Fitting a nanobody to an OmpA-like domain

A binder for this site has to manage charge and grease at once. Acidic side chains, which cost energy to bury without a partner, lie close to aromatic rings and exposed hydrophobic groups, spread over helices, strands and loops. The target is an OmpA-like domain-containing protein from Betaproteobacteria, possibly a single domain of it, and the binder is a 122-residue nanobody. All structures and binding outcomes here are computed rather than measured.

Target sequence: MDAPSTKETDSADLEEANSIYFAKGATRIDTAGQDKLRHHAVRLKANPAQVVTLAGYTDDLGSASYNLAIAERRIEAVAKLLRTYGVPKNQIHPLRRYSAGRGEAMPACRTTECRQIMRRVEVIYGIR

Starting nanobody: QVQLAESGGGLVQAGGSLRLSCAASGRTSSIESMGWFRQAPGKERDFVAGIIRPRGYTYYADSVKGRFTITRDNYKNTLYLQMDSLKPEDTAVYYCKGVAFGDRSAEFEDVWGQGTLVTVSS

Backbone model:
Amino acid sequence: MDAPSTKETDSADLEEANSIYFAKGATRIDTAGQDKLRHHAVRLKANPAQVVTLAGYTDDLGSASYNLAIAERRIEAVAKLLRTYGVPKNQIHPLRRYSAGRGEAMPACRTTECRQIMRRVEVIYGIR
Amino acid sequence: QVQLAESGGGLVQAGGSLRLSCAASGRTSSIESMGWFRQAPGKERDFVAGIIRPRGYTYYADSVKGRFTITRDNYKNTLYLQMDSLKPEDTAVYYCKGVAFGDRSAEFEDVWGQGTLVTVSS
């Protein structure tokens, strides 16, 4: 039982470690994303019962079809890198892609900072 | 599936404060964003405040900036709305909304709570 920090701080750190960010239009994984994925790969190789689902997101710019294609390519890039780091294919579930801009009832994220946060692949852990 | 349940509404005098809670249950890891909406009598449902993953980026309707604060406790899967300096025009049914992805779908799903009434008297 070693989680002494505030609940918000611990949750934000975990969410940050699980988020692989991309520049506008990019599908390449930068150095920061590579470092995060190396840590995930170590964890997954050590824990064969764990699986990850990869959820790809875009910001609100561009068409829906373009955004879904970009999200898919981001997912594929993350999955490929994890396999390159030695993660078995059966631990990687690249299943989910999403286009931002669905949020008329929840106003769309429109600032530069908010859009940068939306351009990501989330690593979502589960058990086989 | 995600379920949302609001609590904390009630009657309060102008200038007072209330804290609303929205407890999330079920597949809470699928929630991409959460927020608060309100519907005053005879009006359409309006956005109040939202928070998105990751980094907890928050955003507010202009009418509540500086008075309301949205926070999220991911350990308890609970969203909060601290409402300070309440005005009679804040009287409304307040709804919690979540935007979540489905297990096998590229589509986001909207999830709504049942609402909690806030009445601000003069």

Numbering runs sequentially along each chain, with no antibody scheme. Every substitution is in the binder, and each mutant is compared with the current lead, initially the starting design.

What happens with R to D at position 27, I to F at 52 and F to D at 101? Prediction: the mutant is inferior by the score. In the lead, R27 has no steady contact, I52 in CDR2 rests on target M118, and F101 in CDR3 lies against target Y57, R96, Y98 and I124. Aspartate may be a poor replacement for that ring, but the mutant cannot be placed reliably, so its contacts are unknown.

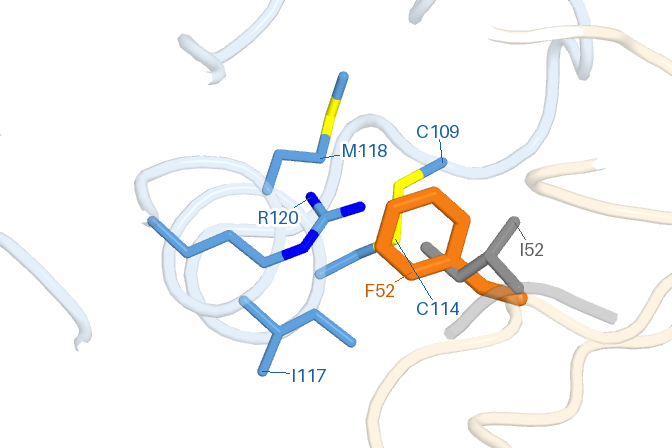
I to F at position 52 near target I117 and M118, with the old side chain gray, the new one orange and target residues blue. Dashes in these pictures mark polar contacts in a single prediction; the description keeps to bonds found in a majority of the models.

How about R to G at position 55, Y to D at 57 and E to K at 107? Prediction: this one is far inferior. Binder R55 forms a salt bridge with target E16 and a hydrogen bond with Y21. Binder Y57 hydrogen-bonds to target T111 and covers E113, C114 and I117, while binder E107 only grazes target Y98. No dependable pose emerges, but stripping two well-connected CDR2 side chains is a plausible cause.

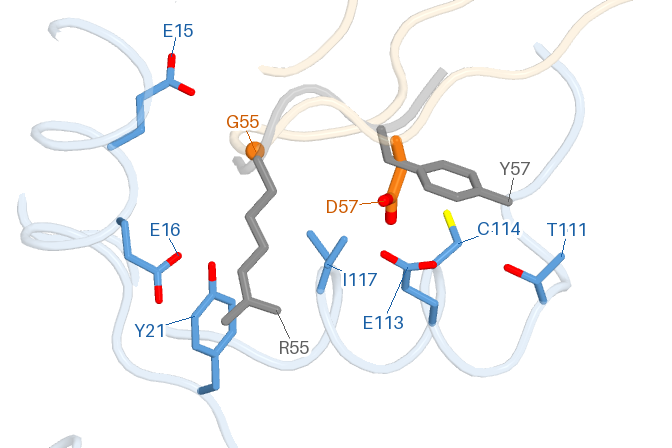
Substitutions at 55 and 57, laid onto the earlier pose, near target E16, Y21 and E113.

Can CDR3 take F to Y at position 101, D to T at 103 and F to L at 108? Prediction: the score rates it inferior. Both phenylalanines originally touch target Y57 and Y98, and binder D103 pairs with target R96. Changing the rings could disturb that aromatic packing, though the new pose is too uncertain to tell.

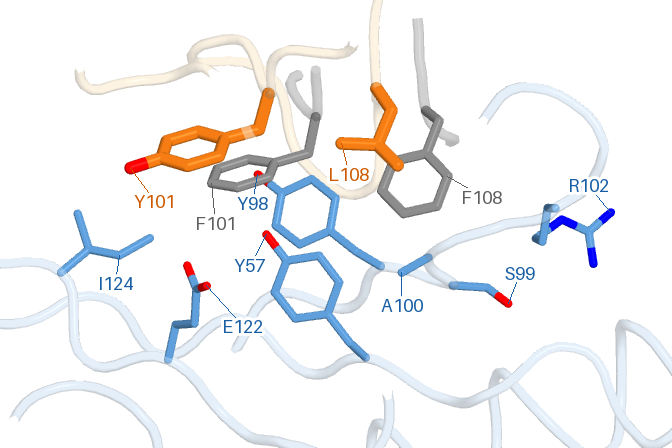
Substitutions at 101 and 108 near target Y57, Y98 and I124.

What of G to D at position 35, Y to R at 57 and F to Y at 101? Prediction: far inferior by the score, with no trustworthy pose. Binder G35 just brushes target M106, and binder Y57 lies on target I117. Putting charges beside these hydrophobic groups may be costly.

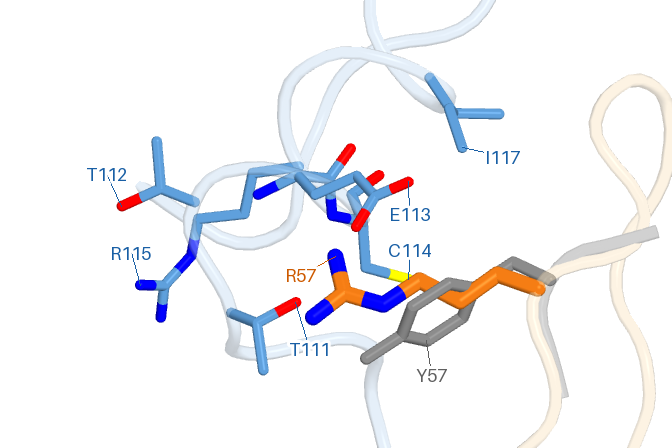
Y to R at position 57, laid onto the earlier pose, near target T111, E113 and I117.

Suppose we try I to L at position 52, Y to S at 57 and F to L at 101? Prediction: the mutant is inferior. Its placement is unresolved. Leucine keeps positions 52 and 101 hydrophobic but reshapes them, and serine probably cannot span target T111 to I117 as tyrosine does.

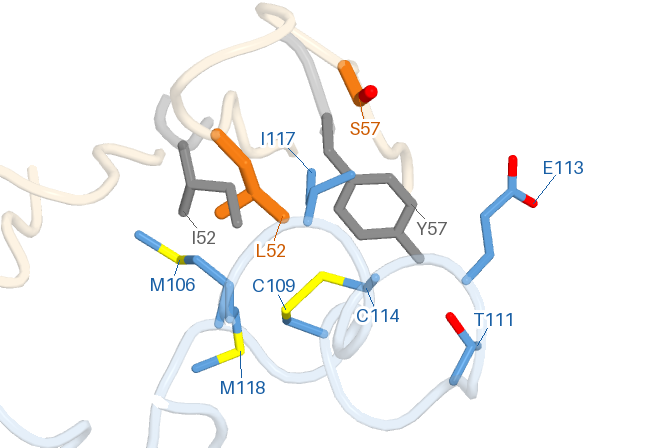
Substitutions at 52 and 57 near target T111, I117 and M118.

What follows from G to S at position 102, D to S at 103 and S to T at 105? Prediction: it is about level by the score, and the lead stays. Binder G102's backbone hydrogen bond to target Y98 and D103's salt bridge to target R96 disappear, as does binder F101's contact with Y98. None of the new residues holds a steady contact, suggesting that this stretch of CDR3 contributes little.

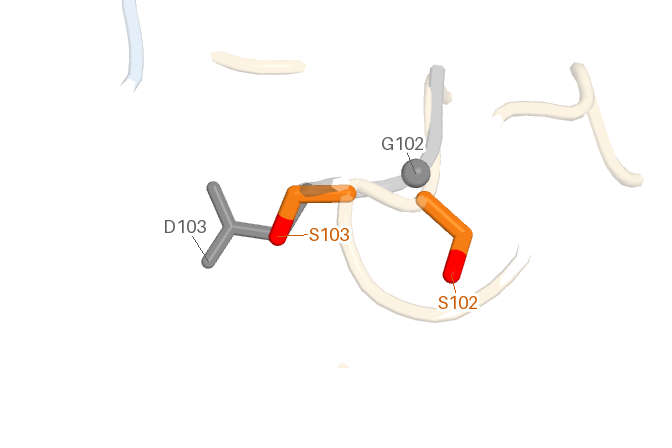
Substitutions at 102 and 103, with the old binder laid onto the new pose and no target residue close enough to draw.

How does CDR2 respond to R to K at position 53, P to G at 54 and Y to F at 59? Prediction: the result is inferior. In the lead, R53 bridges target E15 and E122, P54 sits against target Y21, I117 and R120, and Y59 touches target M106. Lysine keeps the charge, but glycine removes packing and may loosen the loop. Without a reliable pose, that remains a guess.

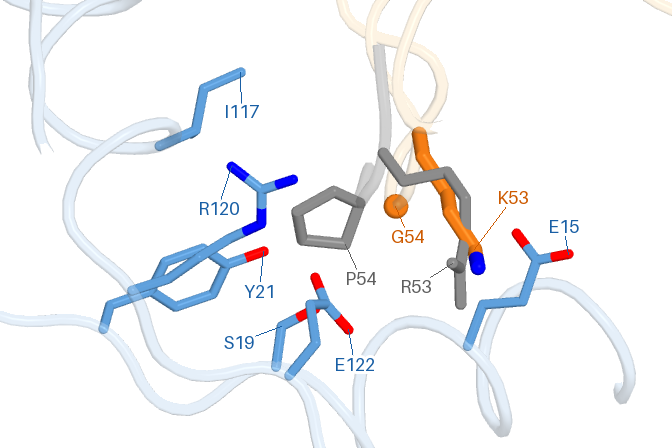
Substitutions at 53 and 54 near target E15, Y21 and E122.

And R to G at position 53, P to L at 54 and F to Y at 108? Prediction: by the score, far inferior. The substitutions remove the charge facing target E15 and E122, replace a rigid proline, and add a hydroxyl near target Y57 and Y98. The model finds no convincing arrangement, so their effects cannot be separated.

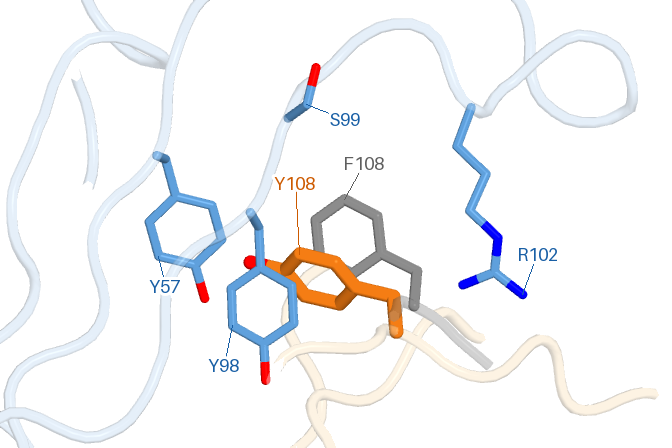
F to Y at position 108, laid onto the earlier pose, near target Y57 and Y98.

What about R to L at position 53, R to N at 55 and F to Y at 101? Prediction: this mutant is far inferior. Its pose is uncertain, but losing both CDR2 arginines plausibly leaves target E15, E16 and E122 without a positive partner.

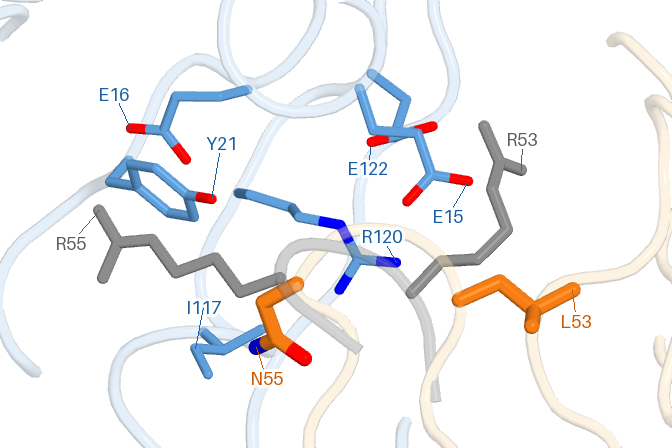
Substitutions at 53 and 55, laid onto the earlier pose, near target E15, E16 and E122.

Where do R to W at position 53, E to P at 107 and F to L at 108 take us? Prediction: to a far inferior design, with no settled pose. Tryptophan brings uncharged bulk to target E15 and E122, proline constrains CDR3, and leucine removes a ring from beside target Y57 and Y98. Any of these might contribute.

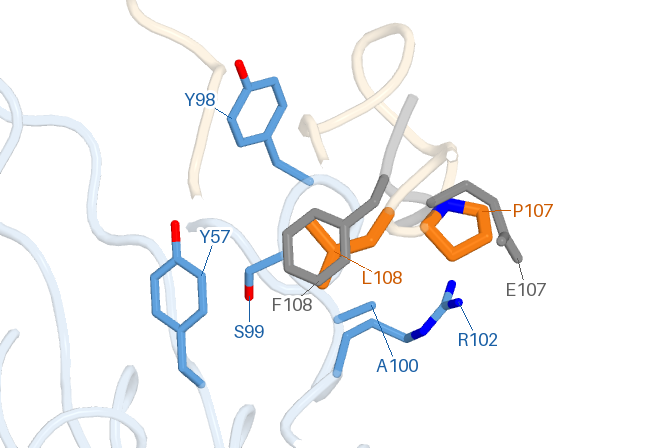
Substitutions at 107 and 108 near target Y57 and Y98.

What comes of E to R at position 32, R to S at 53 and P to I at 54? Prediction: the mutant is superior by the score and becomes the lead. Position 32 in CDR1 leaves target Y57, packs against E104 and takes over the salt bridge to E122, while binder S53 only grazes target E15. Binder I54 fits against target E15, I117 and R120. Binder S33 gains a hydrogen bond to the backbone of target E104, though F101 and F108 lose contact with target Y98. Evidently arginine at 53 is replaceable, perhaps because CDR1 now supplies the charge.

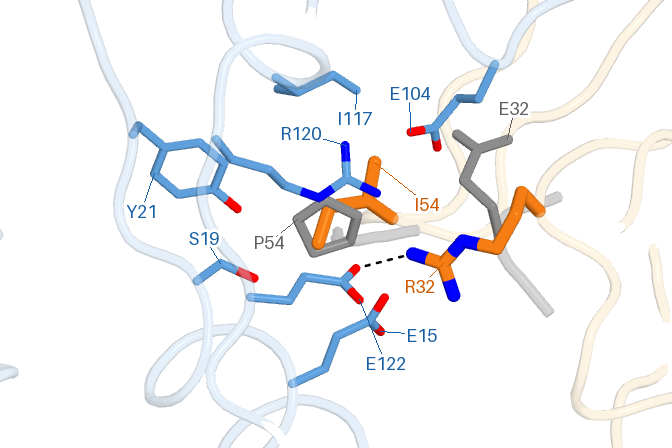
Substitutions at 32 and 54 near target E15, I117 and E122.

How do S to A at position 33, D to L at 103 and S to T at 105 fare? Prediction: superior by the score, so all three are carried forward. Position 33 trades its hydrogen bond for packing on target E104, and 103 has no steady partner before or after. The backbone of binder T105 gains a hydrogen bond to target R97, and binder S53 gains one to target E15. These new bonds may outweigh the lost one.

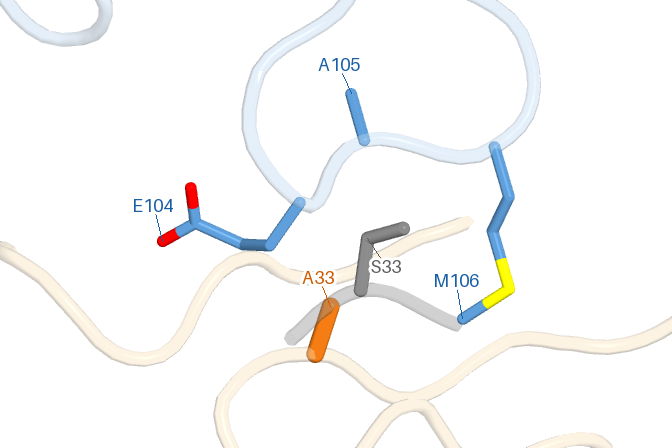
S to A at position 33 near target E104, A105 and M106.

What about I to L at position 54, Y to F at 59 and F to K at 101? Prediction: it is inferior to the current lead. L54 touches target Y21 but loses I117 and its backbone hydrogen bond to E15. F59 lacks the hydroxyl that bonded to the backbone of target M106 and P107. K101 swaps packing on target R97 and I124 for a salt bridge to E122. Binder F37 and F47 also leave target M106, and the contacts gained apparently do not compensate.

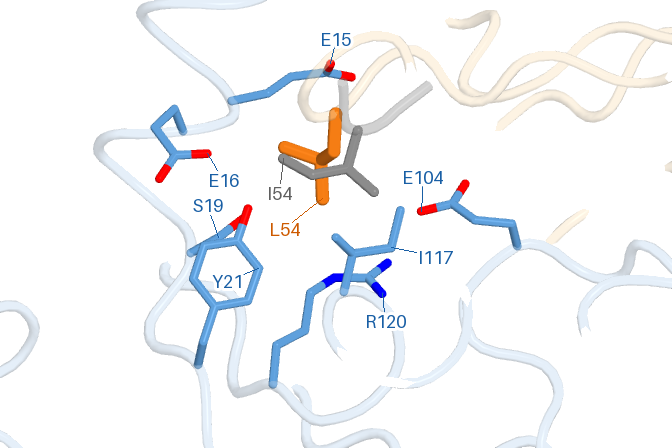
I to L at position 54 near target E15, Y21 and I117.

Is there room for R to N at position 32, Y to W at 57 and Y to F at 59? Prediction: the score finds this far inferior. No reliable pose results. Asparagine cannot keep the salt bridge to target E122, and both tyrosine hydroxyls go, which likely costs the hydrogen bonds to target T111 and the M106–P107 backbone.

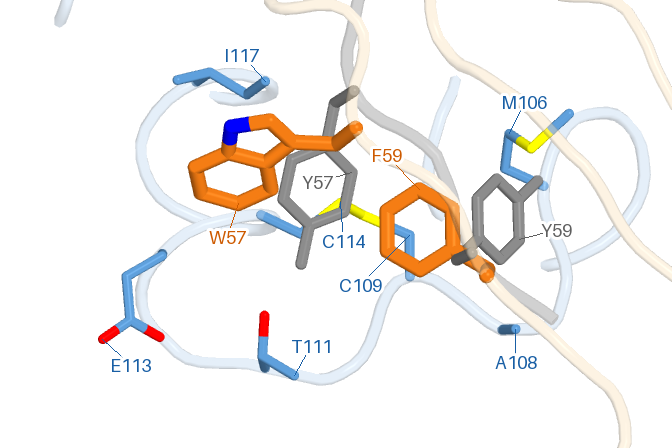
Substitutions at 57 and 59 near target M106, T111 and I117.

What happens with G to S at position 56, E to Y at 109 and D to S at 110? Prediction: the mutant is superior and takes the lead. Positions 56 and 109 make no steady contact before or after, and 110 shifts from grazing target R102 to grazing A105. Binder Y57 gains target C109, while F47 loses target M106. These contacts do not explain the gain, though shedding two negative charges may suit an acidic site.

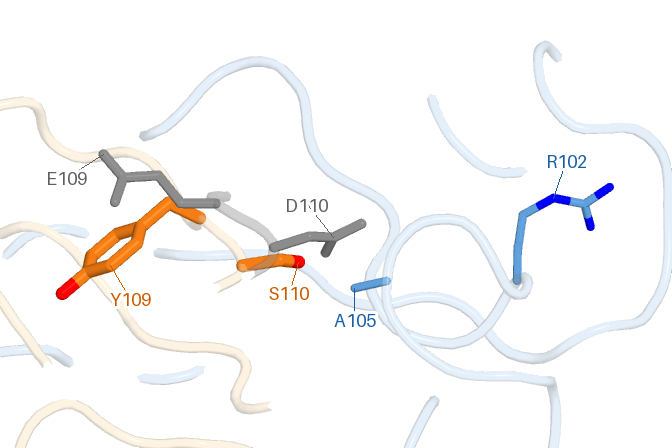
Substitutions at 109 and 110 near target R102 and A105.

How about S to N at position 53, K to I at 97 and A to Y at 106? Prediction: far inferior by the score. Binder N53 loses the hydrogen bond to target E15, and I97 loses lysine's bond to the backbone of target A105. Binder Y106 reaches target T53 and R96, where alanine only brushed L95, but the pose shifts, and binder I54 loses its backbone bond to E15. The new packing seems a poor trade for these polar links.

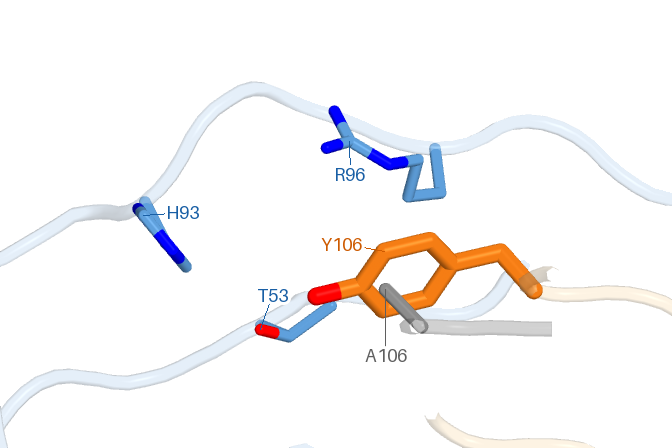
A to Y at position 106 near target T53, H93 and R96.

The best design overall carries R32, A33, S53, I54, S56, L103, T105, Y109 and S110. It is far superior to the start by the score, and its predicted interface is moderately confident.

Final nanobody: QVQLAESGGGLVQAGGSLRLSCAASGRTSSIRAMGWFRQAPGKERDFVAGIISIRSYTYYADSVKGRFTITRDNYKNTLYLQMDSLKPEDTAVYYCKGVAFGLRTAEFYSVWGQGTLVTVSS

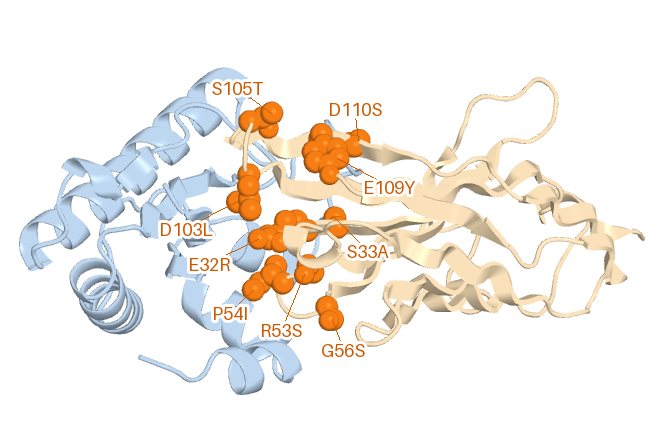
The final complex, with the target pale blue, the binder pale orange and side chains that differ from the start as orange spheres.

Since substitutions came in groups, the lessons for single positions are inferences. The predictions favor arginines at binder positions 32 and 55, facing target E122 and E16, a small hydrogen-bonding serine at 53 for target E15, and isoleucines at 52 and 54 against target M118 and I117. They favor tyrosines at 57 and 59, which both pack and hydrogen-bond, and lysine at 97 for the backbone of target A105. Binder F37, F47 and V99 cover the target's A105–P107 loop, while F101 and F108 lie on its strands.

Positions 102 to 105 appear tolerant. The changes to avoid are those that leave the target's glutamates unpaired, remove the tyrosine hydroxyls, or replace the CDR3 phenylalanines, since every mutant that replaced binder Y57, Y59, F101 or F108 is predicted to be inferior.